# Designing a nanobody against a TLDc domain-containing protein

The target is a TLDc domain-containing protein from Clupeocephala.

Target sequence: HFETRGPLLAIIKSIFGAFSTHPFRVSEHCYGTGETFLYSFCPEIKVFRWTGENSYFVKGNIDSLQMGGGGGQLGLWLDAELYRGTTTKCATFNNQPLSSQQDFNIHSLEVWTFE

Starting nanobody (numbered sequentially, without an antibody scheme): QVQLQESGGGLVQAGGSLRLSCAASGGTSSIFLMAWFRQAPGKAREFAAGINAYGTYTDYEDSVKGRFTISRDNAKNTMYLQMNSLKPEDTAVYYCAALSLLYYYYSGSYDPSLYWGKGTQVTVSS

Folding the sequences together gives this model.
Amino acid sequence: HFETRGPLLAIIKSIFGAFSTHPFRVSEHCYGTGETFLYSFCPEIKVFRWTGENSYFVKGNIDSLQMGGGGGQLGLWLDAELYRGTTTKCATFNNQPLSSQQDFNIHSLEVWTFE
Amino acid sequence: QVQLQESGGGLVQAGGSLRLSCAASGGTSSIFLMAWFRQAPGKAREFAAGINAYGTYTDYEDSVKGRFTISRDNAKNTMYLQMNSLKPEDTAVYYCAALSLLYYYYSGSYDPSLYWGKGTQVTVSS
Repeated sequence: HFETRGPLLAIIKSIFGAFSTHPFRVSEHCYGTGETFLYSFCPEIKVFRWTGENSYFVKGNIDSLQMGGGGGQLGLWLDAELYRGTTTKCATFNNQPLSSQQDFNIHSLEVWTFE
Repeated sequence: QVQLQESGGGLVQAGGSLRLSCAASGGTSSIFLMAWFRQAPGKAREFAAGINAYGTYTDYEDSVKGRFTISRDNAKNTMYLQMNSLKPEDTAVYYCAALSLLYYYYSGSYDPSLYWGKGTQVTVSS
């Protein structure tokens, strides 16, 4: 089960990831702040900041973690076992898919916490 | 503000080696990710290799995997790209990039910032 403390920076395979101001946790509702962002390095380095269109920053489920949303699209989705994930454009960040493959396997994940 | 300066480029024969350096200065303690990108003539800039702040995670574009090695020396705030078995198709301008996460204590907010070097030319002759 994936839980952390403090502000977080996640690095996922192929040099992309997300930043959350709040620890990841299972929650009934979306949480986080407008400081939340997604980023990717391929094909170019980009940081996808809050658009202001909604507040769907982070949501933890028993079986997954999601960041960014709107219209049934998730910016970043990770299964709770950290086996696989998906990425699509979403309204929260107006991001491109963070990986060349919309569905991807997670070979390594780094989580950084800041105090 | 982070500043990045590349060095080590030049002309080399196919099969040869070069080592690129990227010296970082300024607020370097905030850098969480560094990478090398390259841009061949008439082509888009593409990712070549990346490394996290501690040097514990690296990733490579498939065409350079096994030939290029990214590393860093945190005491010198310098990232390196060791390029072996060079091919003419490796000819490009190589750019250093850094992604930092700044914390503004008075506002209590975090801000990501992207920095680029000016690039260094690598030319591989046949």

All structures and binding effects described here are computed predictions, and none is an experimental finding.

## Design 1

L33Y/T56K/L101I/L114F is predicted to weaken binding relative to the starting nanobody, which remains the running best. The variant cannot be placed reliably, so only the old contacts are informative.

Binder L33 (CDR1) lies against target I15, Y39 and F41, while T56 (CDR2) hydrogen-bonds to target E110. In CDR3, L101 meets target F19, F37 and F114, and L114 meets target I45. Reshaping three hydrophobic side chains may spoil the fit, but no single change can be blamed.

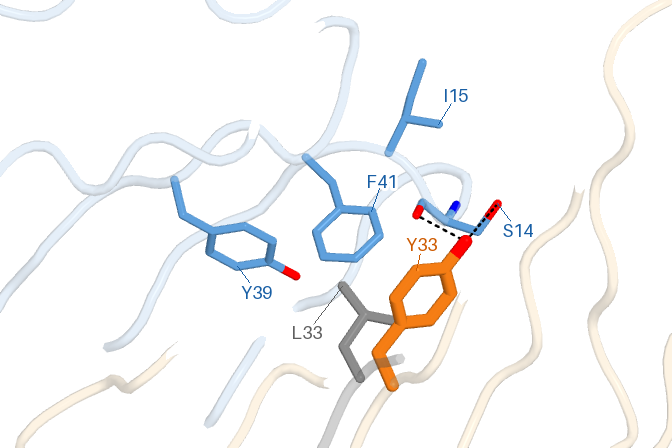
L33Y near target S14, I15, Y39 and F41, with the old side chain gray, the new one orange and target residues blue. Here and below, any dashes link polar atoms that lie close in one sampled model; the text follows the consensus of the predictions, so the two can differ.

## Design 2

A53H is predicted to be neutral and is not kept. Alanine and histidine at this CDR2 position both rest against target W112. There appears to be room for a ring, but it finds no additional partner.

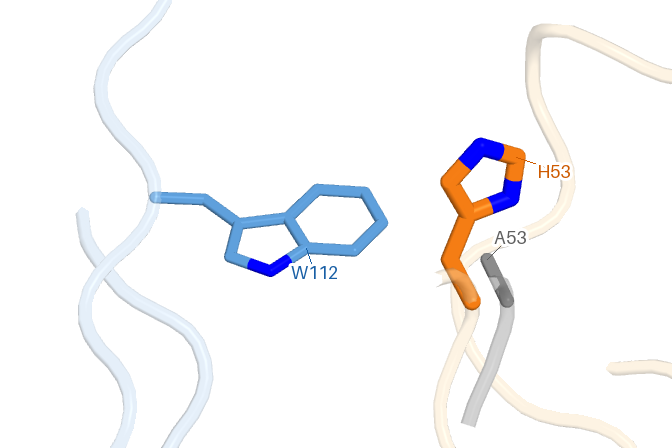
A53H beside target W112.

## Design 3

F32I/L33F/D59Y/D111W is far inferior by the score and yields no trustworthy pose. In the running best, binder F32 contacts target L9 and Y39, next to the hydrophobic contacts of L33. D59 (CDR2) touches target I15 and hydrogen-bonds to the backbone of target S14, and D111 (CDR3) forms a salt bridge with target R49. Replacing both aspartates with large aromatics while reshaping CDR1 offers several possible causes.

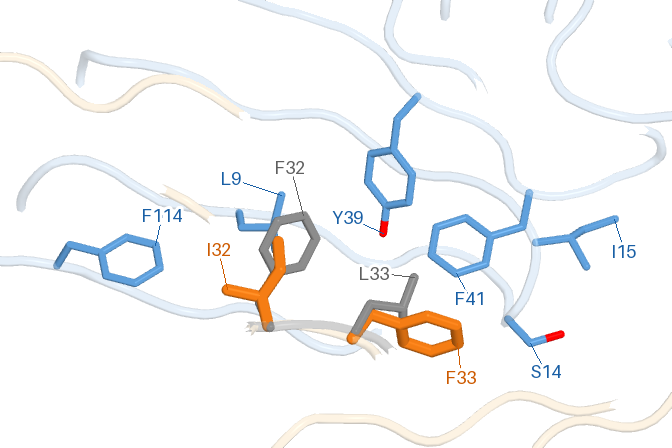
L33F and F32I with target L9, S14, I15, Y39, F41 and F114.

## Design 4

L33G is predicted to strengthen binding and becomes the running best. Glycine gives up leucine's packing against target I15, Y39 and F41, only grazing F41.

The neighbouring contacts shift. Binder N52 gains target S14, Y57 gains target K13, and Y54 moves from target W112 to E110, while binder Y110 loses its backbone hydrogen bond to target E35. One inference is that leucine holds the surrounding loops away from a better fit. A side chain can make several contacts and still be a liability.

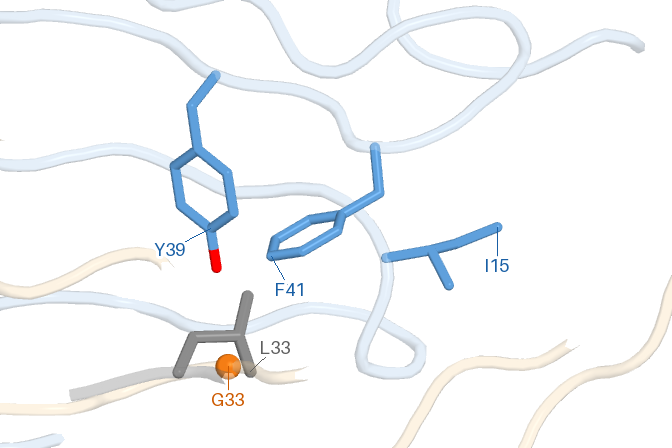
L33G facing target I15, Y39 and F41.

## Design 5

With F32Y, predicted binding is essentially unchanged, and phenylalanine stays. Tyrosine keeps the contacts with target L9, Y39 and W112 and adds I11, but binder Y57 loses target K13 and S14. Either aromatic ring seems to suit this patch.

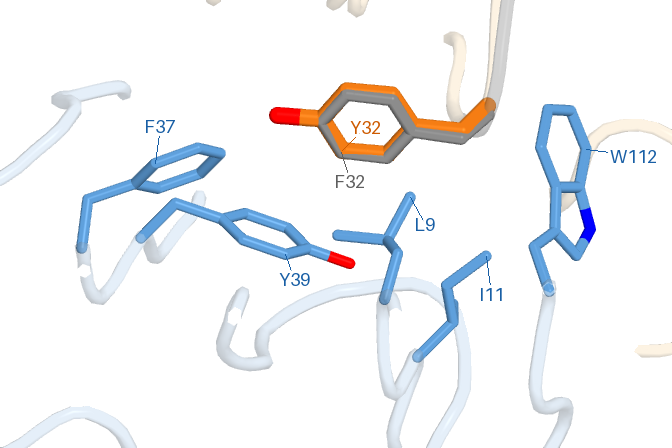
F32Y among target L9, I11, F37, Y39 and W112.

## Design 6

S109H/D111S is level with the running best by the score and is set aside. In CDR3, histidine presses against target E35, which serine only brushes, while S111 gives up the salt bridge to target R49.

Elsewhere, binder F32 trades target W112 for F37, and N52 loses target S14. Binder Y54 regains target W112, and T56 hydrogen-bonds to target E110. The salt bridge may contribute little, or the gains may offset its loss.

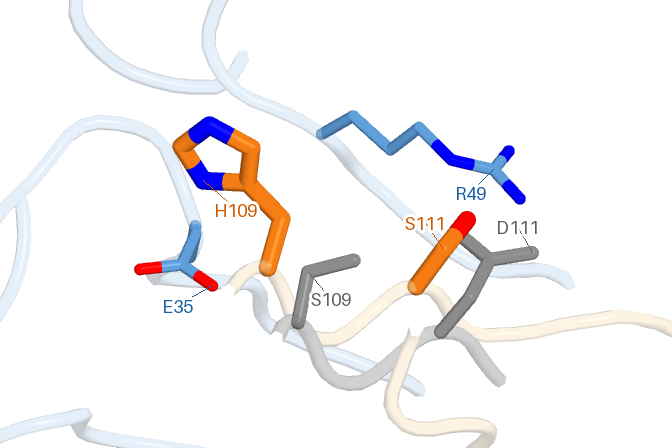
S109H and D111S with target E35 and R49.

## Design 7

I51L/Y57R/L101N/G108S is predicted to be strongly deleterious, and its pose is too uncertain to interpret. Binder I51 and G108 only skim target S14 and E35, respectively, so the other changes are likelier suspects. Y57R puts a positive charge where tyrosine lies along target K13, S14, H107 and S108. L101N puts a polar amide where leucine meets three target phenylalanines.

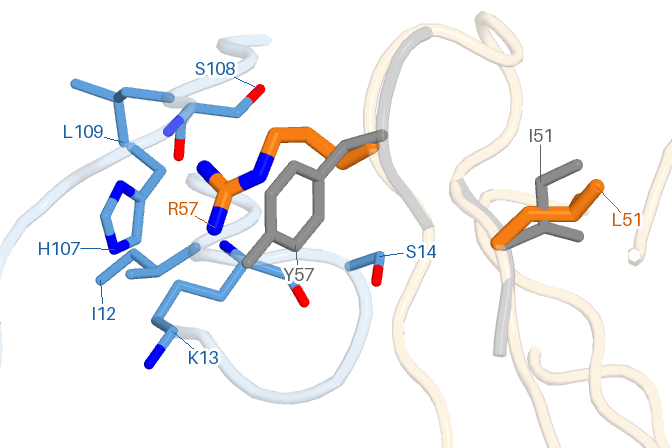
Y57R and I51L, overlaid on the earlier design's pose, with target I12, K13, S14, H107, S108 and L109.

## Design 8

P112D/L114V is predicted to weaken binding sharply, with no reliable placement on the target. Binder P112 (CDR3) sits against target F37, V47 and R49 and makes a backbone hydrogen bond to R49. Aspartate might seem a natural partner for that arginine, but it brings charge to a largely nonpolar site and removes proline's rigidity. The shorter valine may also fall short of target I45.

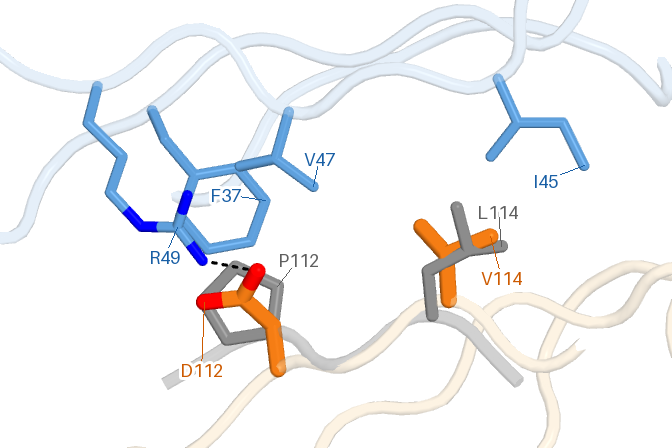
P112D and L114V with target F37, I45, V47 and R49.

## Design 9

By the score, S30D/G50K is greatly inferior, and no dependable pose emerges. Binder S30 (CDR1) is at the fringe of target W112, and G50 (CDR2) at the fringe of target S14 and I15. A long, charged lysine may be hard to accommodate in place of glycine, though the aspartate could also contribute.

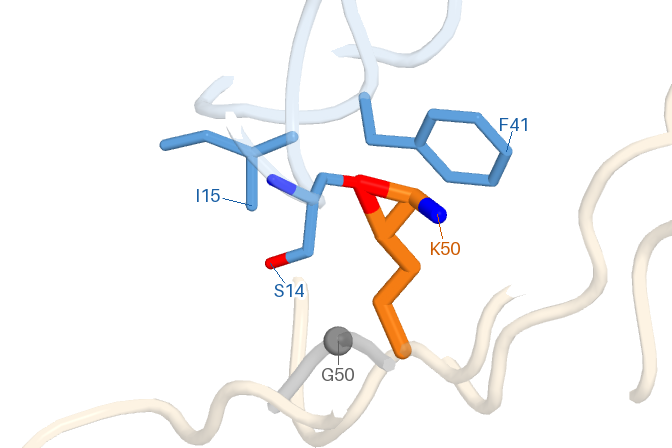
G50K near target S14, I15 and F41.

## Design 10

F32E/D111E is predicted to be highly deleterious and also lacks a credible pose. D111E lengthens the partner of target R49 but preserves its charge. F32E replaces a ring lying against target L9, Y39 and W112 with a carboxylate. Since designs 5 and 6 tolerate tyrosine at 32 and serine at 111, the charge at 32 is the more plausible cause, although it is not isolated.

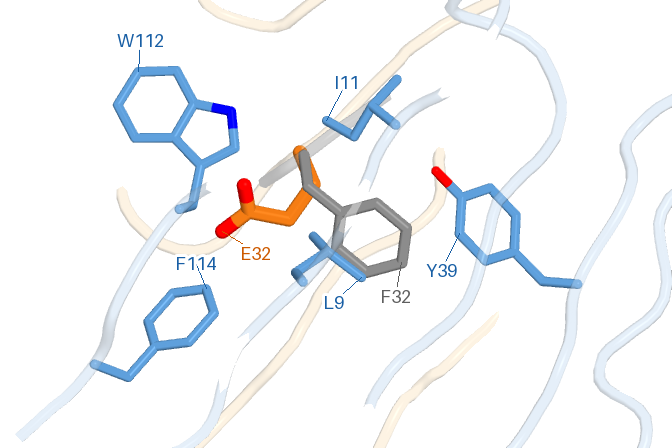
F32E with target L9, I11, Y39, W112 and F114.

## Design 11

S30I/I31L/G50L/Y54M is predicted to weaken binding and is dropped. Several new side chains do find partners: I30 reaches target F114, L50 meets target S14 and I15, and M54 touches target W112 as well as E110. L31 loses isoleucine's faint contact with W112.

However, binder F32 loses target W112, framework F47 loses target I15, and Y57 loses target S108. The added bulk may displace more useful packing.

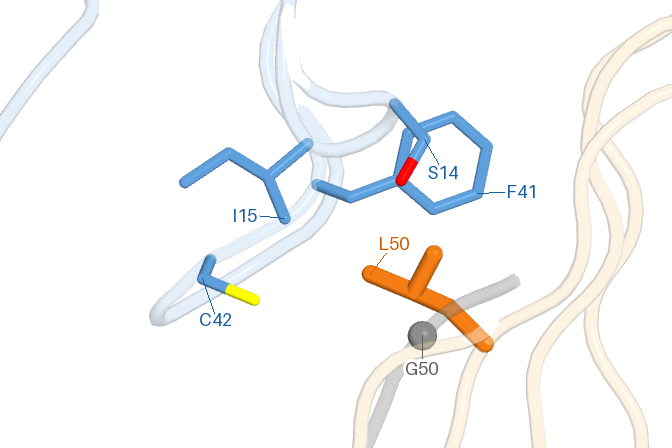
G50L beside target S14, I15, F41 and C42.

## Design 12

A53H/L102G is superior by the score, and both changes enter the running best. Binder position 53 contacts target W112 before and after, and position 102 in CDR3 has no lasting target contact in either form, so the contacts do not explain the gain. A53H alone is neutral in design 2, which hints at L102G or the combination, but that comparison precedes L33G.

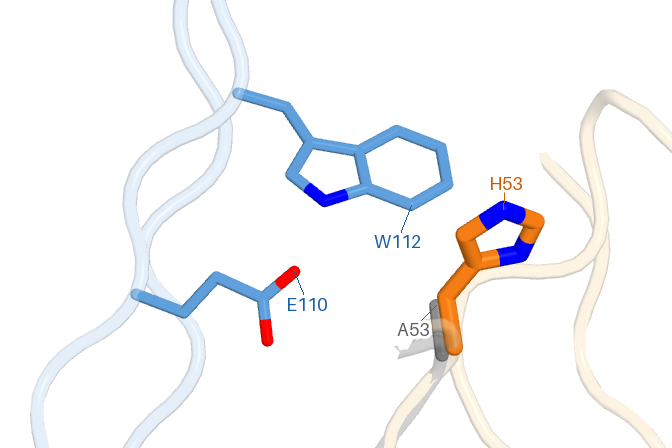
A53H with target E110 and W112.

## Design 13

G33V/N52D is predicted to weaken binding greatly and is discarded. Valine restores packing against target Y39 and F41, but binder L99 loses target I45. Binder N52 touches target S14 and hydrogen-bonds to target E110, whereas D52 places a negative charge close to that glutamate. Repulsion is a reasonable explanation, and renewed bulk at 33 may add to it.

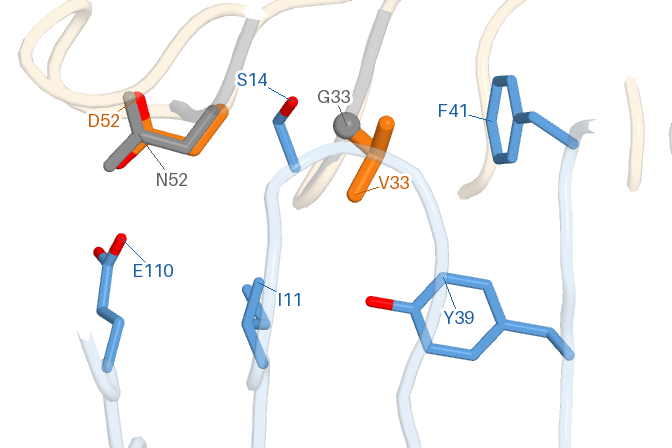
G33V and N52D with target I11, S14, Y39, F41 and E110.

## Design 14

S29D/M34V/T56N/S113F is predicted to be beneficial and becomes the running best. Before and after, CDR1 positions 29 and 34 only graze target W112 and F41, respectively, and positions 56 and 113 make no persistent contact.

The differences appear elsewhere. Binder F47 gains a backbone-to-backbone hydrogen bond with target P43, and N52 gains a hydrogen bond to target S108. Binder F32 trades target I11 for F37, and H53 leaves target W112. The changes probably act indirectly, by adjusting how the loops sit.

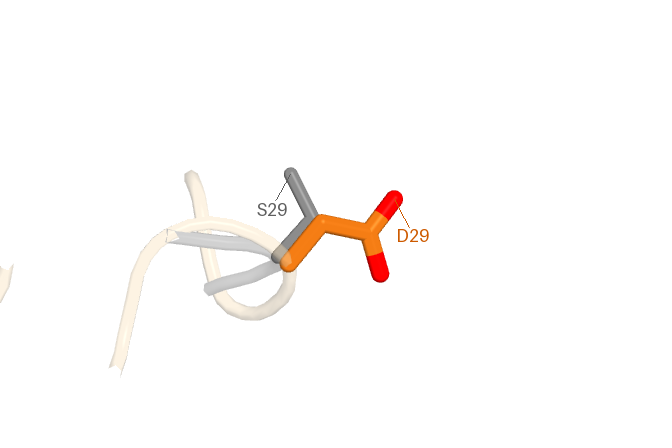
S29D, with no target residue near enough to draw.

## Design 15

V34L/A35R/D59Q/L114I is much inferior by the score, and its position on the target is unresolved. Binder A35 lies against target F41, which V34 just brushes. D59 contacts target I15, and L114 contacts target I45. A large, charged arginine in place of alanine against an aromatic ring is the most drastic change, but its share of the loss is unknown.

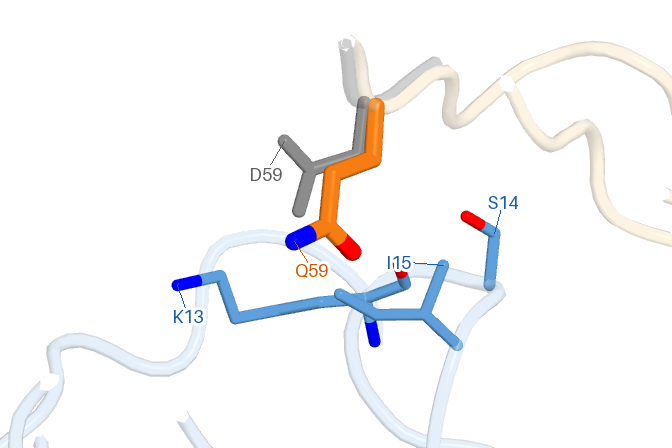
D59Q, overlaid on the earlier design's pose, with target K13, S14 and I15.

## Design 16

D29S/V34M is predicted to weaken binding, so D29 and V34 stay. This reverses half of design 14. Both positions still hardly touch the target, yet the hydrogen bonds to target P43 and S108 vanish, binder F32 returns from target F37 to I11, and H53 regains target W112. The rearrangement therefore appears to depend on D29, V34 or both.

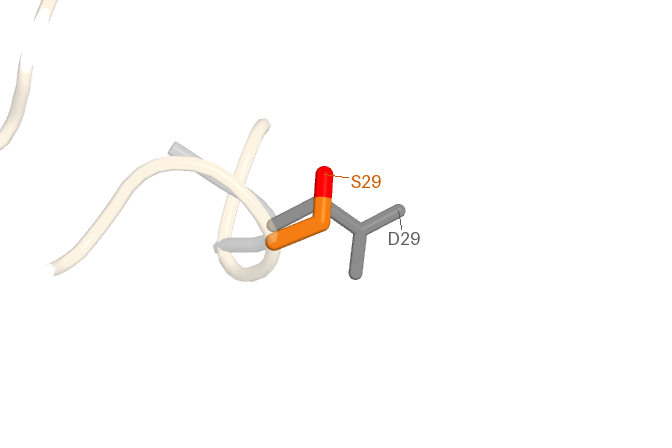
D29S, with no target residue within drawing range.

## What the target wants

The overall best is design 14, carrying S29D/L33G/M34V/A53H/T56N/L102G/S113F. It is far superior to the start by the score, and its interface is predicted with confidence.

Final nanobody: QVQLQESGGGLVQAGGSLRLSCAASGGTDSIFGVAWFRQAPGKAREFAAGINHYGNYTDYEDSVKGRFTISRDNAKNTMYLQMNSLKPEDTAVYYCAALSLGYYYYSGSYDPFLYWGKGTQVTVSS

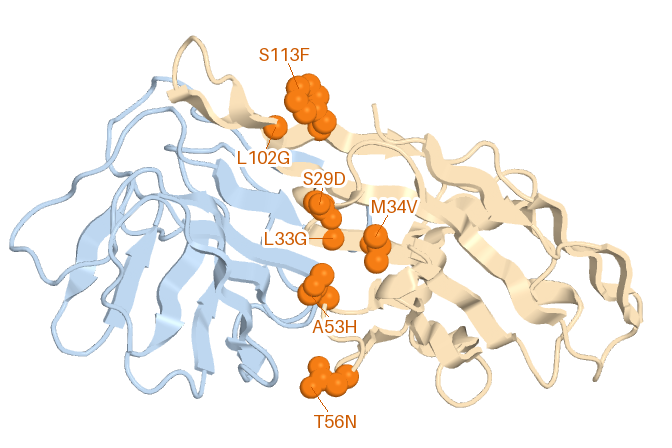
The final complex, with the target pale blue, the binder pale orange and side chains that differ from the start as orange spheres.

The predictions favor nonpolar side chains over the target's hydrophobic strands. Binder position 32 suits an aromatic ring against target L9, F37, Y39 and W112. Binder L101 and Y110 cover target F19 and F114, and P112 fits against target F37, V47 and R49. Binder A35, F37, F47, L99, L114 and W116 together enclose target F41 and I45.

Around target K13, S14, S108 and E110, the favored CDR2 has neutral N52, aromatic Y57, and backbone hydrogen bonds from H53 and Y54 to E110. The salt bridge from binder D111 to target R49 persists but may be replaceable. Positions with little direct contact also matter, notably glycine at 33 and the D29/V34 pair.

The predictions argue against bulk at binder position 33. More tentatively, because these changes come in groups, they disfavor large residues at 35 and 50, charged or polar replacements at 32, 101 and 112, and a negative charge at 52 beside target E110.